Scientist: A glutamate stands among the leucines of a largely hydrophobic patch on our target, a bacterial RelE/ParE family toxin from a type II toxin-antitoxin system. The binder is a nanobody, numbered sequentially rather than by an antibody scheme.

Target: MRTFVVINENIQTQLDKDIKSALFDEEVRLLIAFWKTEIEEIGFDDYLISDLAQSLDDHRLSKDRQGERSITLNPKGGRLIYKYFKGKVTVKVIKISPDHNYS

Starting binder: EVQLVESGGGLVQAGGSLRLSCVASGINIREQWTAWYRQPPGNERDWVATIFERFRFPADSVKGRFTVSRDNAKNTLYLQMNSLEPEDTATYYCWDIKRKIWGQGTLVTVSS

Co-folded model of the target and the binder:
Amino acid sequence: MRTFVVINENIQTQLDKDIKSALFDEEVRLLIAFWKTEIEEIGFDDYLISDLAQSLDDHRLSKDRQGERSITLNPKGGRLIYKYFKGKVTVKVIKISPDHNYS
Amino acid sequence: EVQLVESGGGLVQAGGSLRLSCVASGINIREQWTAWYRQPPGNERDWVATIFERFRFPADSVKGRFTVSRDNAKNTLYLQMNSLEPEDTATYYCWDIKRKIWGQGTLVTVSS
Repeated sequence: MRTFVVINENIQTQLDKDIKSALFDEEVRLLIAFWKTEIEEIGFDDYLISDLAQSLDDHRLSKDRQGERSITLNPKGGRLIYKYFKGKVTVKVIKISPDHNYS
Repeated sequence: EVQLVESGGGLVQAGGSLRLSCVASGINIREQWTAWYRQPPGNERDWVATIFERFRFPADSVKGRFTVSRDNAKNTLYLQMNSLEPEDTATYYCWDIKRKIWGQGTLVTVSS
């Protein structure tokens, strides 16, 4: 069963604005595209134990974001926050923040 | 302890070439999303190129001129810089995304 990675239009639009405003380097677009492609190719369970997940410091979040996960995007503290819905075999991107202060 | 140590910087004329090295210890960079950044004098650090496994991602500004590579036996990243221009003048840094660490940098000066 193929895993799908969903990035809603409003999140994509905000990412484009943040790149145009230089809050992100172009690497972030490449990283997110690579991350999405790898998850869709190998599936979420295999992704979680992969070198990619470990390298991006993929980990569960707690407290207010219980059930969500985070990966590191850049040296400035950029984060991608997502949730996996096993029943739908879907990774949904919740937020792409240009710094560690999630606003 | 995880460390990244850059070397190979120096003075070079425009059109010239340099090869930078980043020696890693305490981490096996073969498995890591690792990048080169550069900081021109008086400016912010800018992304240059990234390597992960067999994949290499150069920034548009250096595509075709710079090549990132890795020697797993030496646990070392390289940045081969060709067709250097004065605007490539910067301190070049290694960055490891997992450990969120920088090296100390190596200065590259490109003269006209």

Colleague: That glutamate is the target's E27, which hydrogen-bonds to binder W33 and T50. Binder aromatics also gather around target F34 and P75. Every structure and binding effect here is computed, with nothing measured. Each mutant is built on and compared with the reference, the best design so far.

Scientist: Would the E31G+Q32R+I97Y mutant bind better or worse than the starting reference?

Colleague: Worse, by prediction. The binder sits differently. In CDR1, G31 gains a backbone hydrogen bond to target S55, while R32 loses the glutamine's bond to it. In CDR3, I97 rests against target L56, T72 and L73, but Y97 only grazes P75.

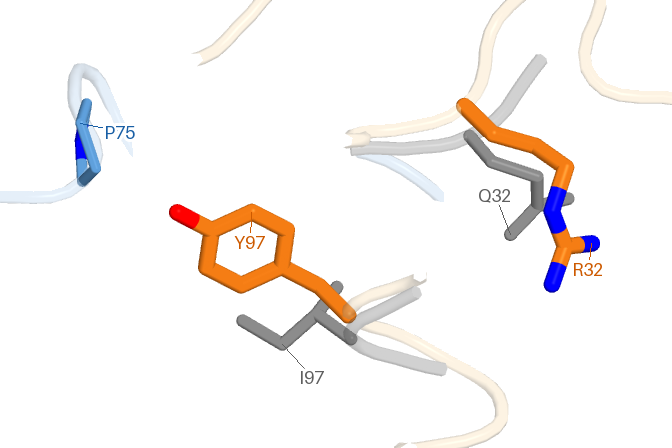
I97Y and Q32R with target P75, the old binder laid onto the new pose, with old side chains gray, new ones orange and target residues blue. Here and below, any dashes link polar atoms that lie close in one sampled model; some don't hold up in repeat predictions, and the text doesn't count them.

Scientist: What happens to binding with E31G alone?

Colleague: It probably deteriorates. Glycine removes a like charge beside target D51, but also the packing against it, and its backbone bonds to target S55 in an altered pose. Lost packing or a looser loop may outweigh the relief from repulsion.

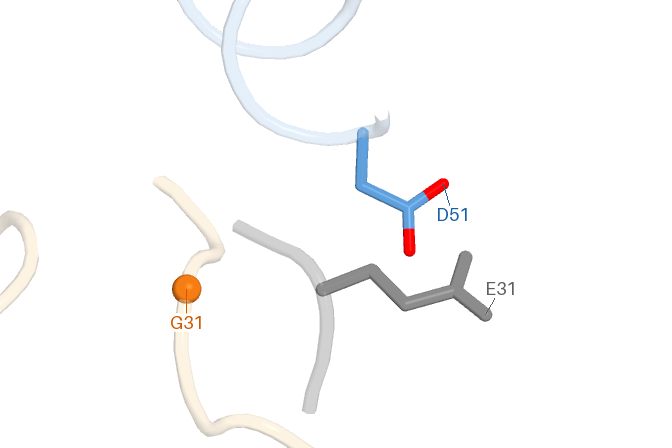
E31G beside target D51.

Scientist: Is E31G+F52Y+I97Y something I'd regret ordering?

Colleague: No, predicted binding improves, and it becomes the reference. In CDR2, Y52 keeps the packing against target F34 and L52 and adds a hydrogen bond to the L52 backbone. Binder Y97 bonds to target E27, while G31 only brushes target D51. A glutamate in greasy surroundings plausibly welcomes another donor, though this mutant doesn't separate the two tyrosines.

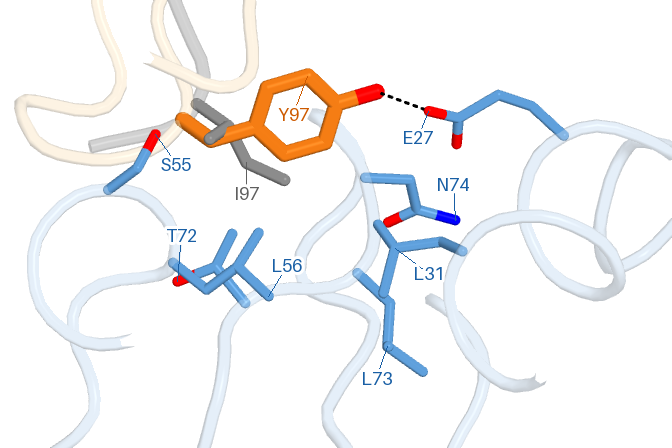
I97Y among target E27, L56, T72 and L73.

Scientist: Would R54D hurt how this binder sticks?

Colleague: No, it's expected to help, and it joins the reference. Neither side chain at this CDR2 position holds a lasting contact, though framework W47 gains a backbone hydrogen bond to target D25. The effect may be indirect.

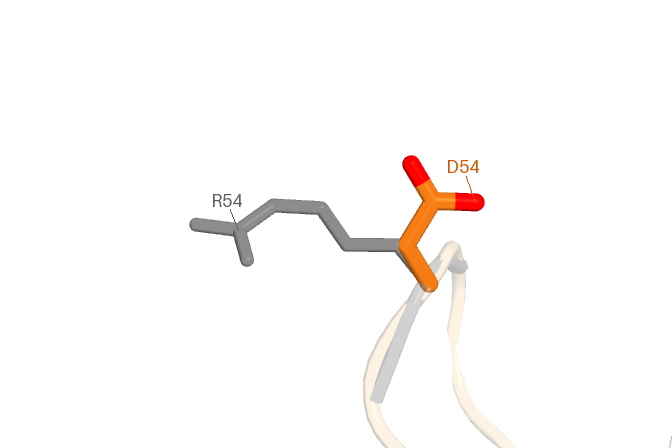
R54D, with no target residue close enough to draw.

Scientist: How would binding shift with F55Y+F57N+Y97W?

Colleague: It would likely weaken sharply. In CDR2, Y55 still meets target F34, but N57 leaves it and scarcely reaches target L30. Binder W97 fits against target L31, L56 and T72 through N74, bonding to the T72 backbone instead of E27. That broader packing apparently can't offset the losses, which include binder W47's bond to target D25.

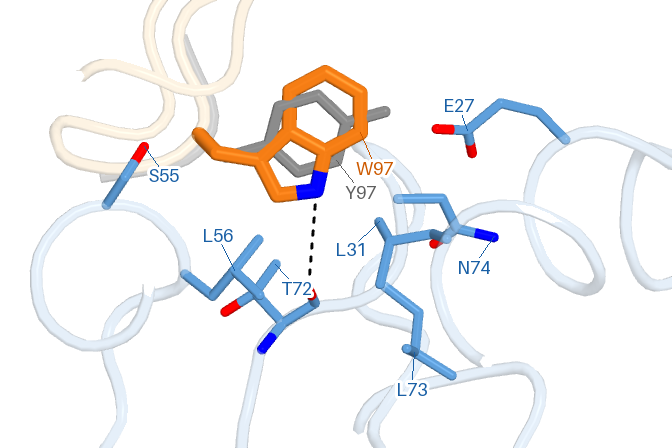
Y97W among target E27, L31, L56 and T72.

Scientist: True or false: Y52F+F55L+Y97F binds less tightly than the reference.

Colleague: True, as modelled. Removing both hydroxyls removes the bonds to the target's L52 backbone and E27. Both rings still pack, and binder L55 still meets target F34, so lost hydrogen bonding is a plausible cause, though the leucine may contribute.

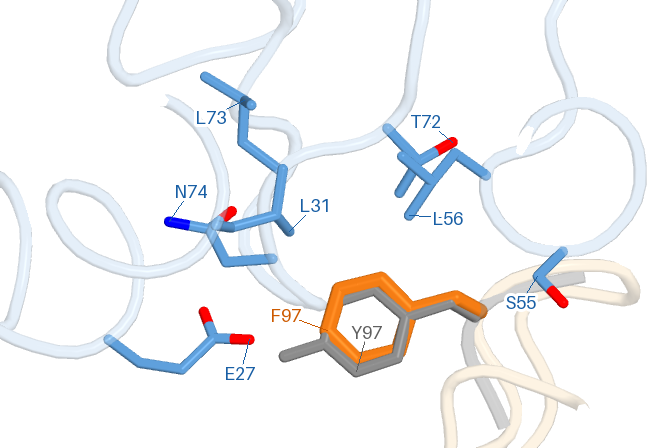
Y97F near target E27, T72, L73 and N74.

Scientist: Would T50I+F55Y+F57Y bind better or worse than the reference?

Colleague: Far worse, in the prediction. In CDR2, I50 touches target E27 but has no hydroxyl to offer it. Binder W33 also loses its E27 bond, although framework Y37 gains one, and bonds from binder Q32 and W47 disappear. Binder Y55 stays on target F34, while Y57 moves to target L30. Pressing a hydrocarbon against a carboxylate may be costly.

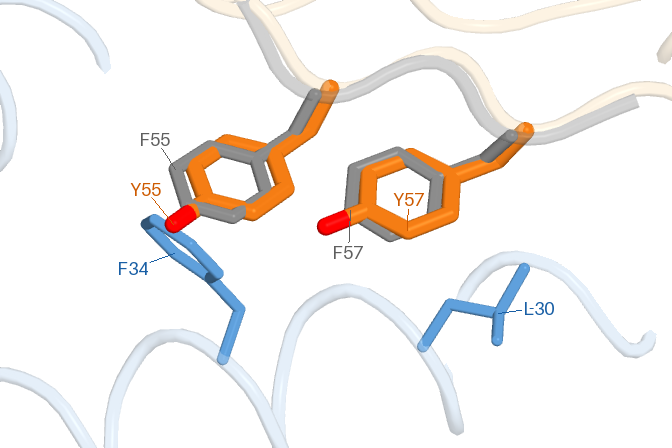
F57Y and F55Y beside target L30 and F34.

Scientist: What happens when the binder carries T50V+F55K+Y97V?

Colleague: Binding probably deteriorates badly. No reliable bound arrangement emerges, so the new contacts are unknown. The edits remove two hydroxyls that bond to target E27 and a ring that lies against target F34, which could explain it.

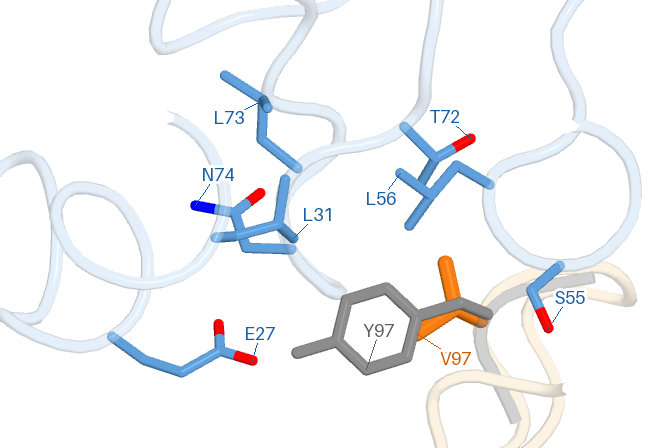
Y97V laid onto the earlier design's pose, near target E27, L56 and L73.

Scientist: Would I regret ordering Q32R+Y52H+F55M?

Colleague: Probably; computed binding gets worse. Binder R32 gives up the hydrogen bond to target S55, and H52 the one to the target's L52 backbone. Binder H52 and M55 both still touch target F34, but may cover it less well than the larger rings.

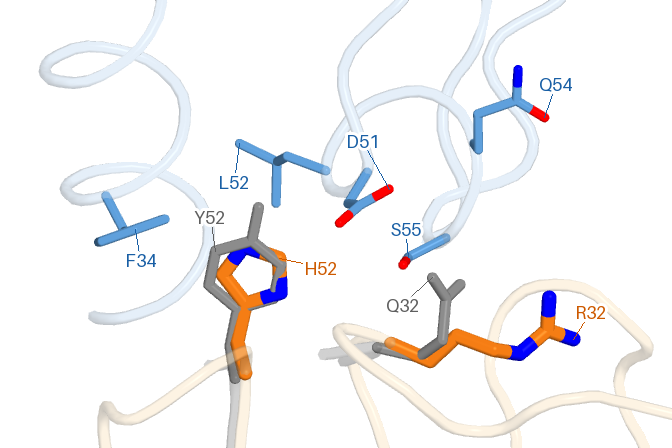
Y52H and Q32R near target F34, D51, L52 and S55.

Scientist: Would T50K+F55W+Y97V hurt?

Colleague: Yes, it's predicted to hurt greatly, and the binder can't be placed with confidence. Target E27 again loses its threonine and tyrosine partners. Lysine could pair with it in principle, but may be too long for the threonine's space.

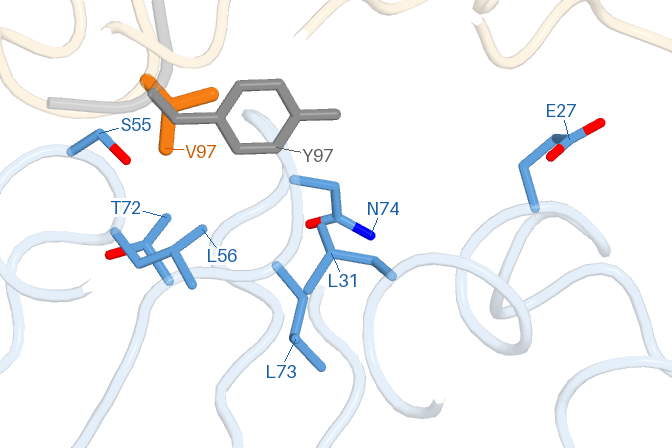
Y97V with target E27, L31, L56 and L73.

Scientist: How would binding shift if the binder took on Q32R+T34V+P58S?

Colleague: It would probably strengthen, and all three edits enter the reference. R32 trades the bond to target S55 for a faint touch, V34 in CDR1 makes no persistent contact, and S58 in CDR2 just reaches target E26. Binder Y97 gains packing against target L31, while K100 loses some against target D57. These contacts don't readily explain the gain.

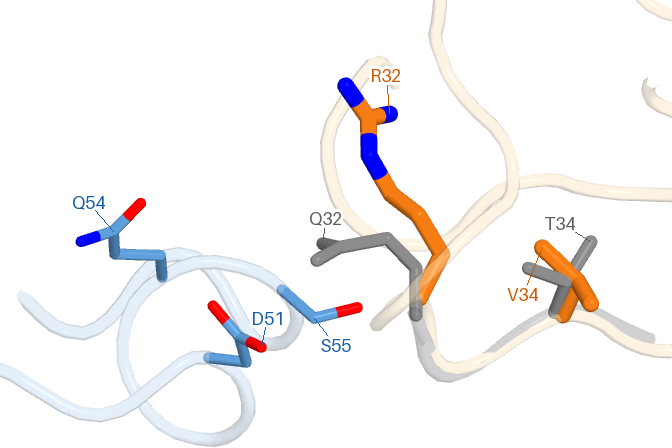
Q32R and T34V with target D51, Q54 and S55.

Scientist: True or false: G31D+W33P+F55I binds less tightly than the reference.

Colleague: True, far less tightly by prediction. W33 in CDR1 spans target L31, F34, L52 and L56 while bonding to E27 and S55; proline merely rests against S55. Binder T50 loses its E27 bond too, D31 puts an acid beside target D51, and I55 stays on target F34. Losing the tryptophan seems the likeliest cause, though it isn't isolated.

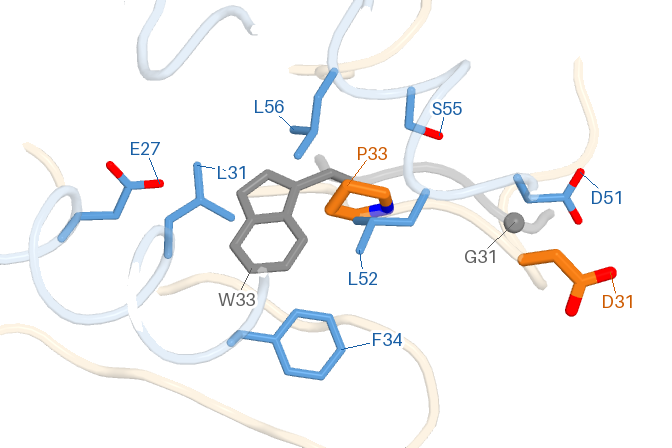
W33P and G31D among target E27, F34, D51 and S55.

Scientist: Would F57I bind better or worse?

Colleague: Neither; predicted binding is about the same, so the reference stands. Isoleucine loses target F34 but keeps L30, and binder T50 and Y97 gain some packing. An aromatic ring seems dispensable here.

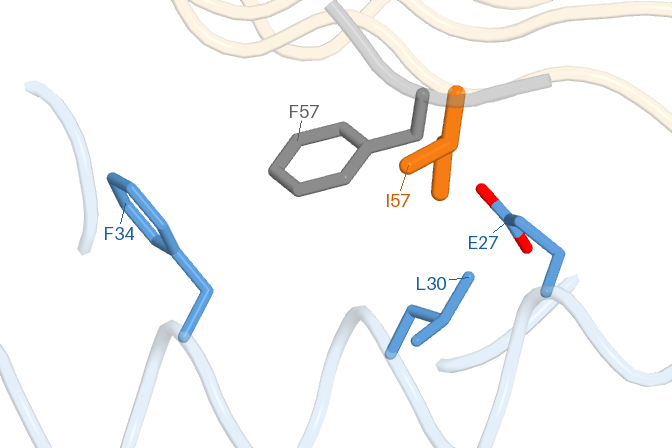
F57I beside target E27, L30 and F34.

Scientist: What happens to binding with F55Y?

Colleague: It probably stays level, and F55 is kept. Either ring lies against target F34, and the hydroxyl adds no bond to the target. That suggests the earlier mutants containing F55Y suffer mainly from their other edits.

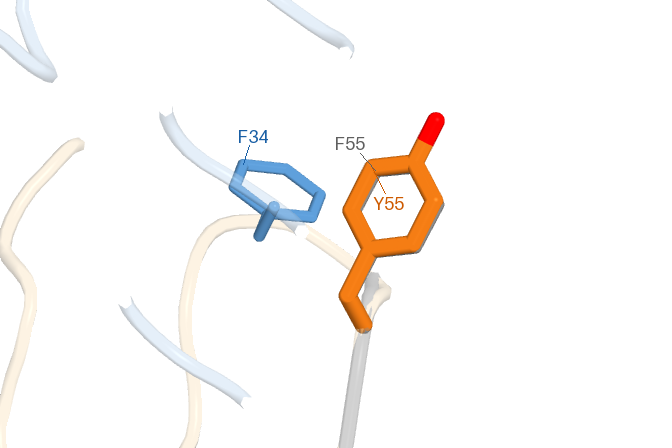
F55Y beside target F34.

Scientist: Is F57H+W95F+Y97K an order I'd regret?

Colleague: Probably; modelled binding gets worse. Binder K97 forms a salt bridge with target E27 and bonds to the target's L73 backbone, and F95 in CDR3 still meets target P75. But position 97 loses target L31, H57 loses target F34, and binder W47 loses its bond to target D25. The charge pair evidently isn't enough in this combination.

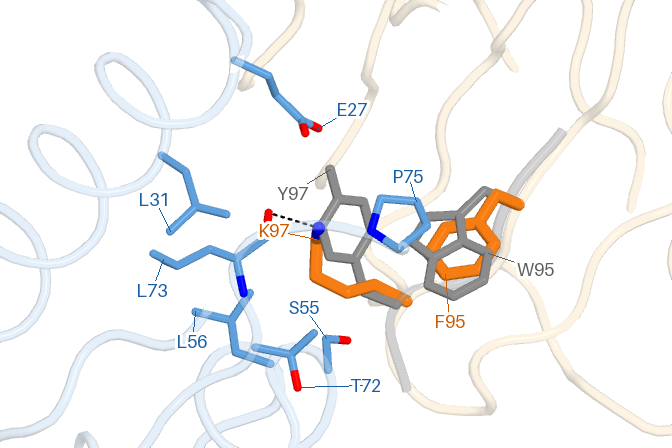
Y97K and W95F near target E27, L73 and P75.

Scientist: Would Y52H+F55M+R56T hurt how it sticks?

Colleague: Yes, it's predicted to hurt. Binder H52 keeps its packing but loses the bond to the target's L52 backbone, M55 stays on target F34, and CDR2 position 56 has no stable contact either way. Both mutants with Y52H+F55M fare worse, which casts suspicion on that pair.

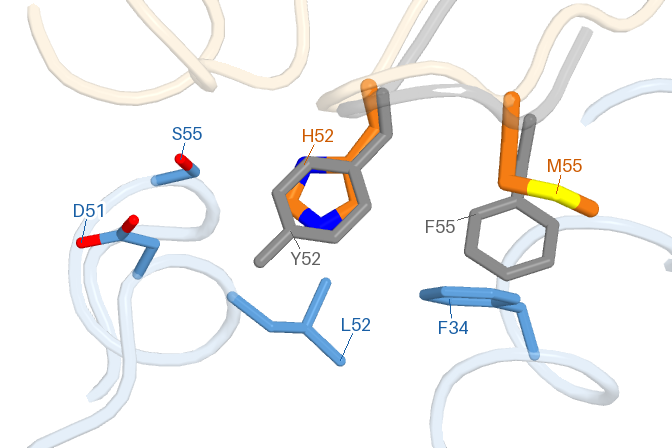
Y52H and F55M near target F34, D51 and L52.

Scientist: How would binding shift with Y52F alone?

Colleague: It would probably not shift, so Y52 stays. The bond to the target's L52 backbone goes, yet the ring still fits against target F34 and L52, and now D51. The ring seems to matter more than its hydroxyl, which points to Y97F or F55L in the Y52F+F55L+Y97F loss.

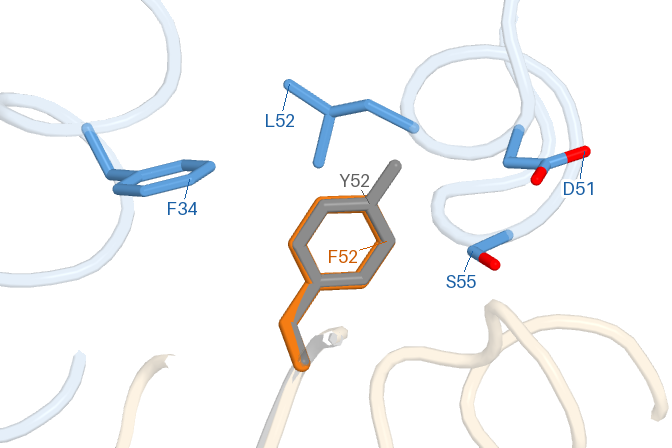
Y52F beside target F34, D51 and L52.

Scientist: Which design is best overall?

Colleague: The one carrying E31G+Q32R+T34V+F52Y+R54D+P58S+I97Y. It is predicted to bind far better than the start, with a confidently modelled interface.

Final binder: EVQLVESGGGLVQAGGSLRLSCVASGINIRGRWVAWYRQPPGNERDWVATIYEDFRFSADSVKGRFTVSRDNAKNTLYLQMNSLEPEDTATYYCWDYKRKIWGQGTLVTVSS

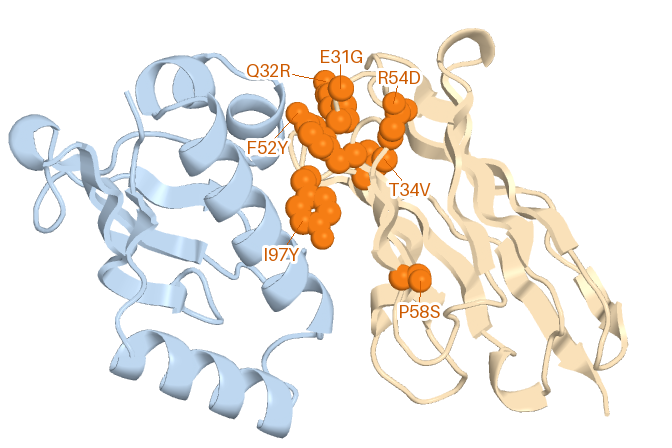
The whole final complex, target pale blue and binder pale orange, with side chains that differ from the start as orange spheres.

Scientist: So what does this target want from a binder?

Colleague: The predictions favor neutral hydrogen-bond donors around target E27: binder W33, T50 and Y97, with the two rings also covering nearby leucines. Every mutant replacing one of them fares worse, though always alongside other edits. Around target F34, they favor phenylalanine or tyrosine at binder positions 52 and 55, while 57 accepts phenylalanine or isoleucine.

The modelled interface also rests on binder W47 against target D25 through E27 and L30, on binder Y37, W95 and W102 around target P75, and on binder K98 and K100 at target S55 and D57. R54D is favored despite making no steady contact. The predictions argue against E31G on its own, against Y52H+F55M, and above all against combinations that strip target E27 of its partners.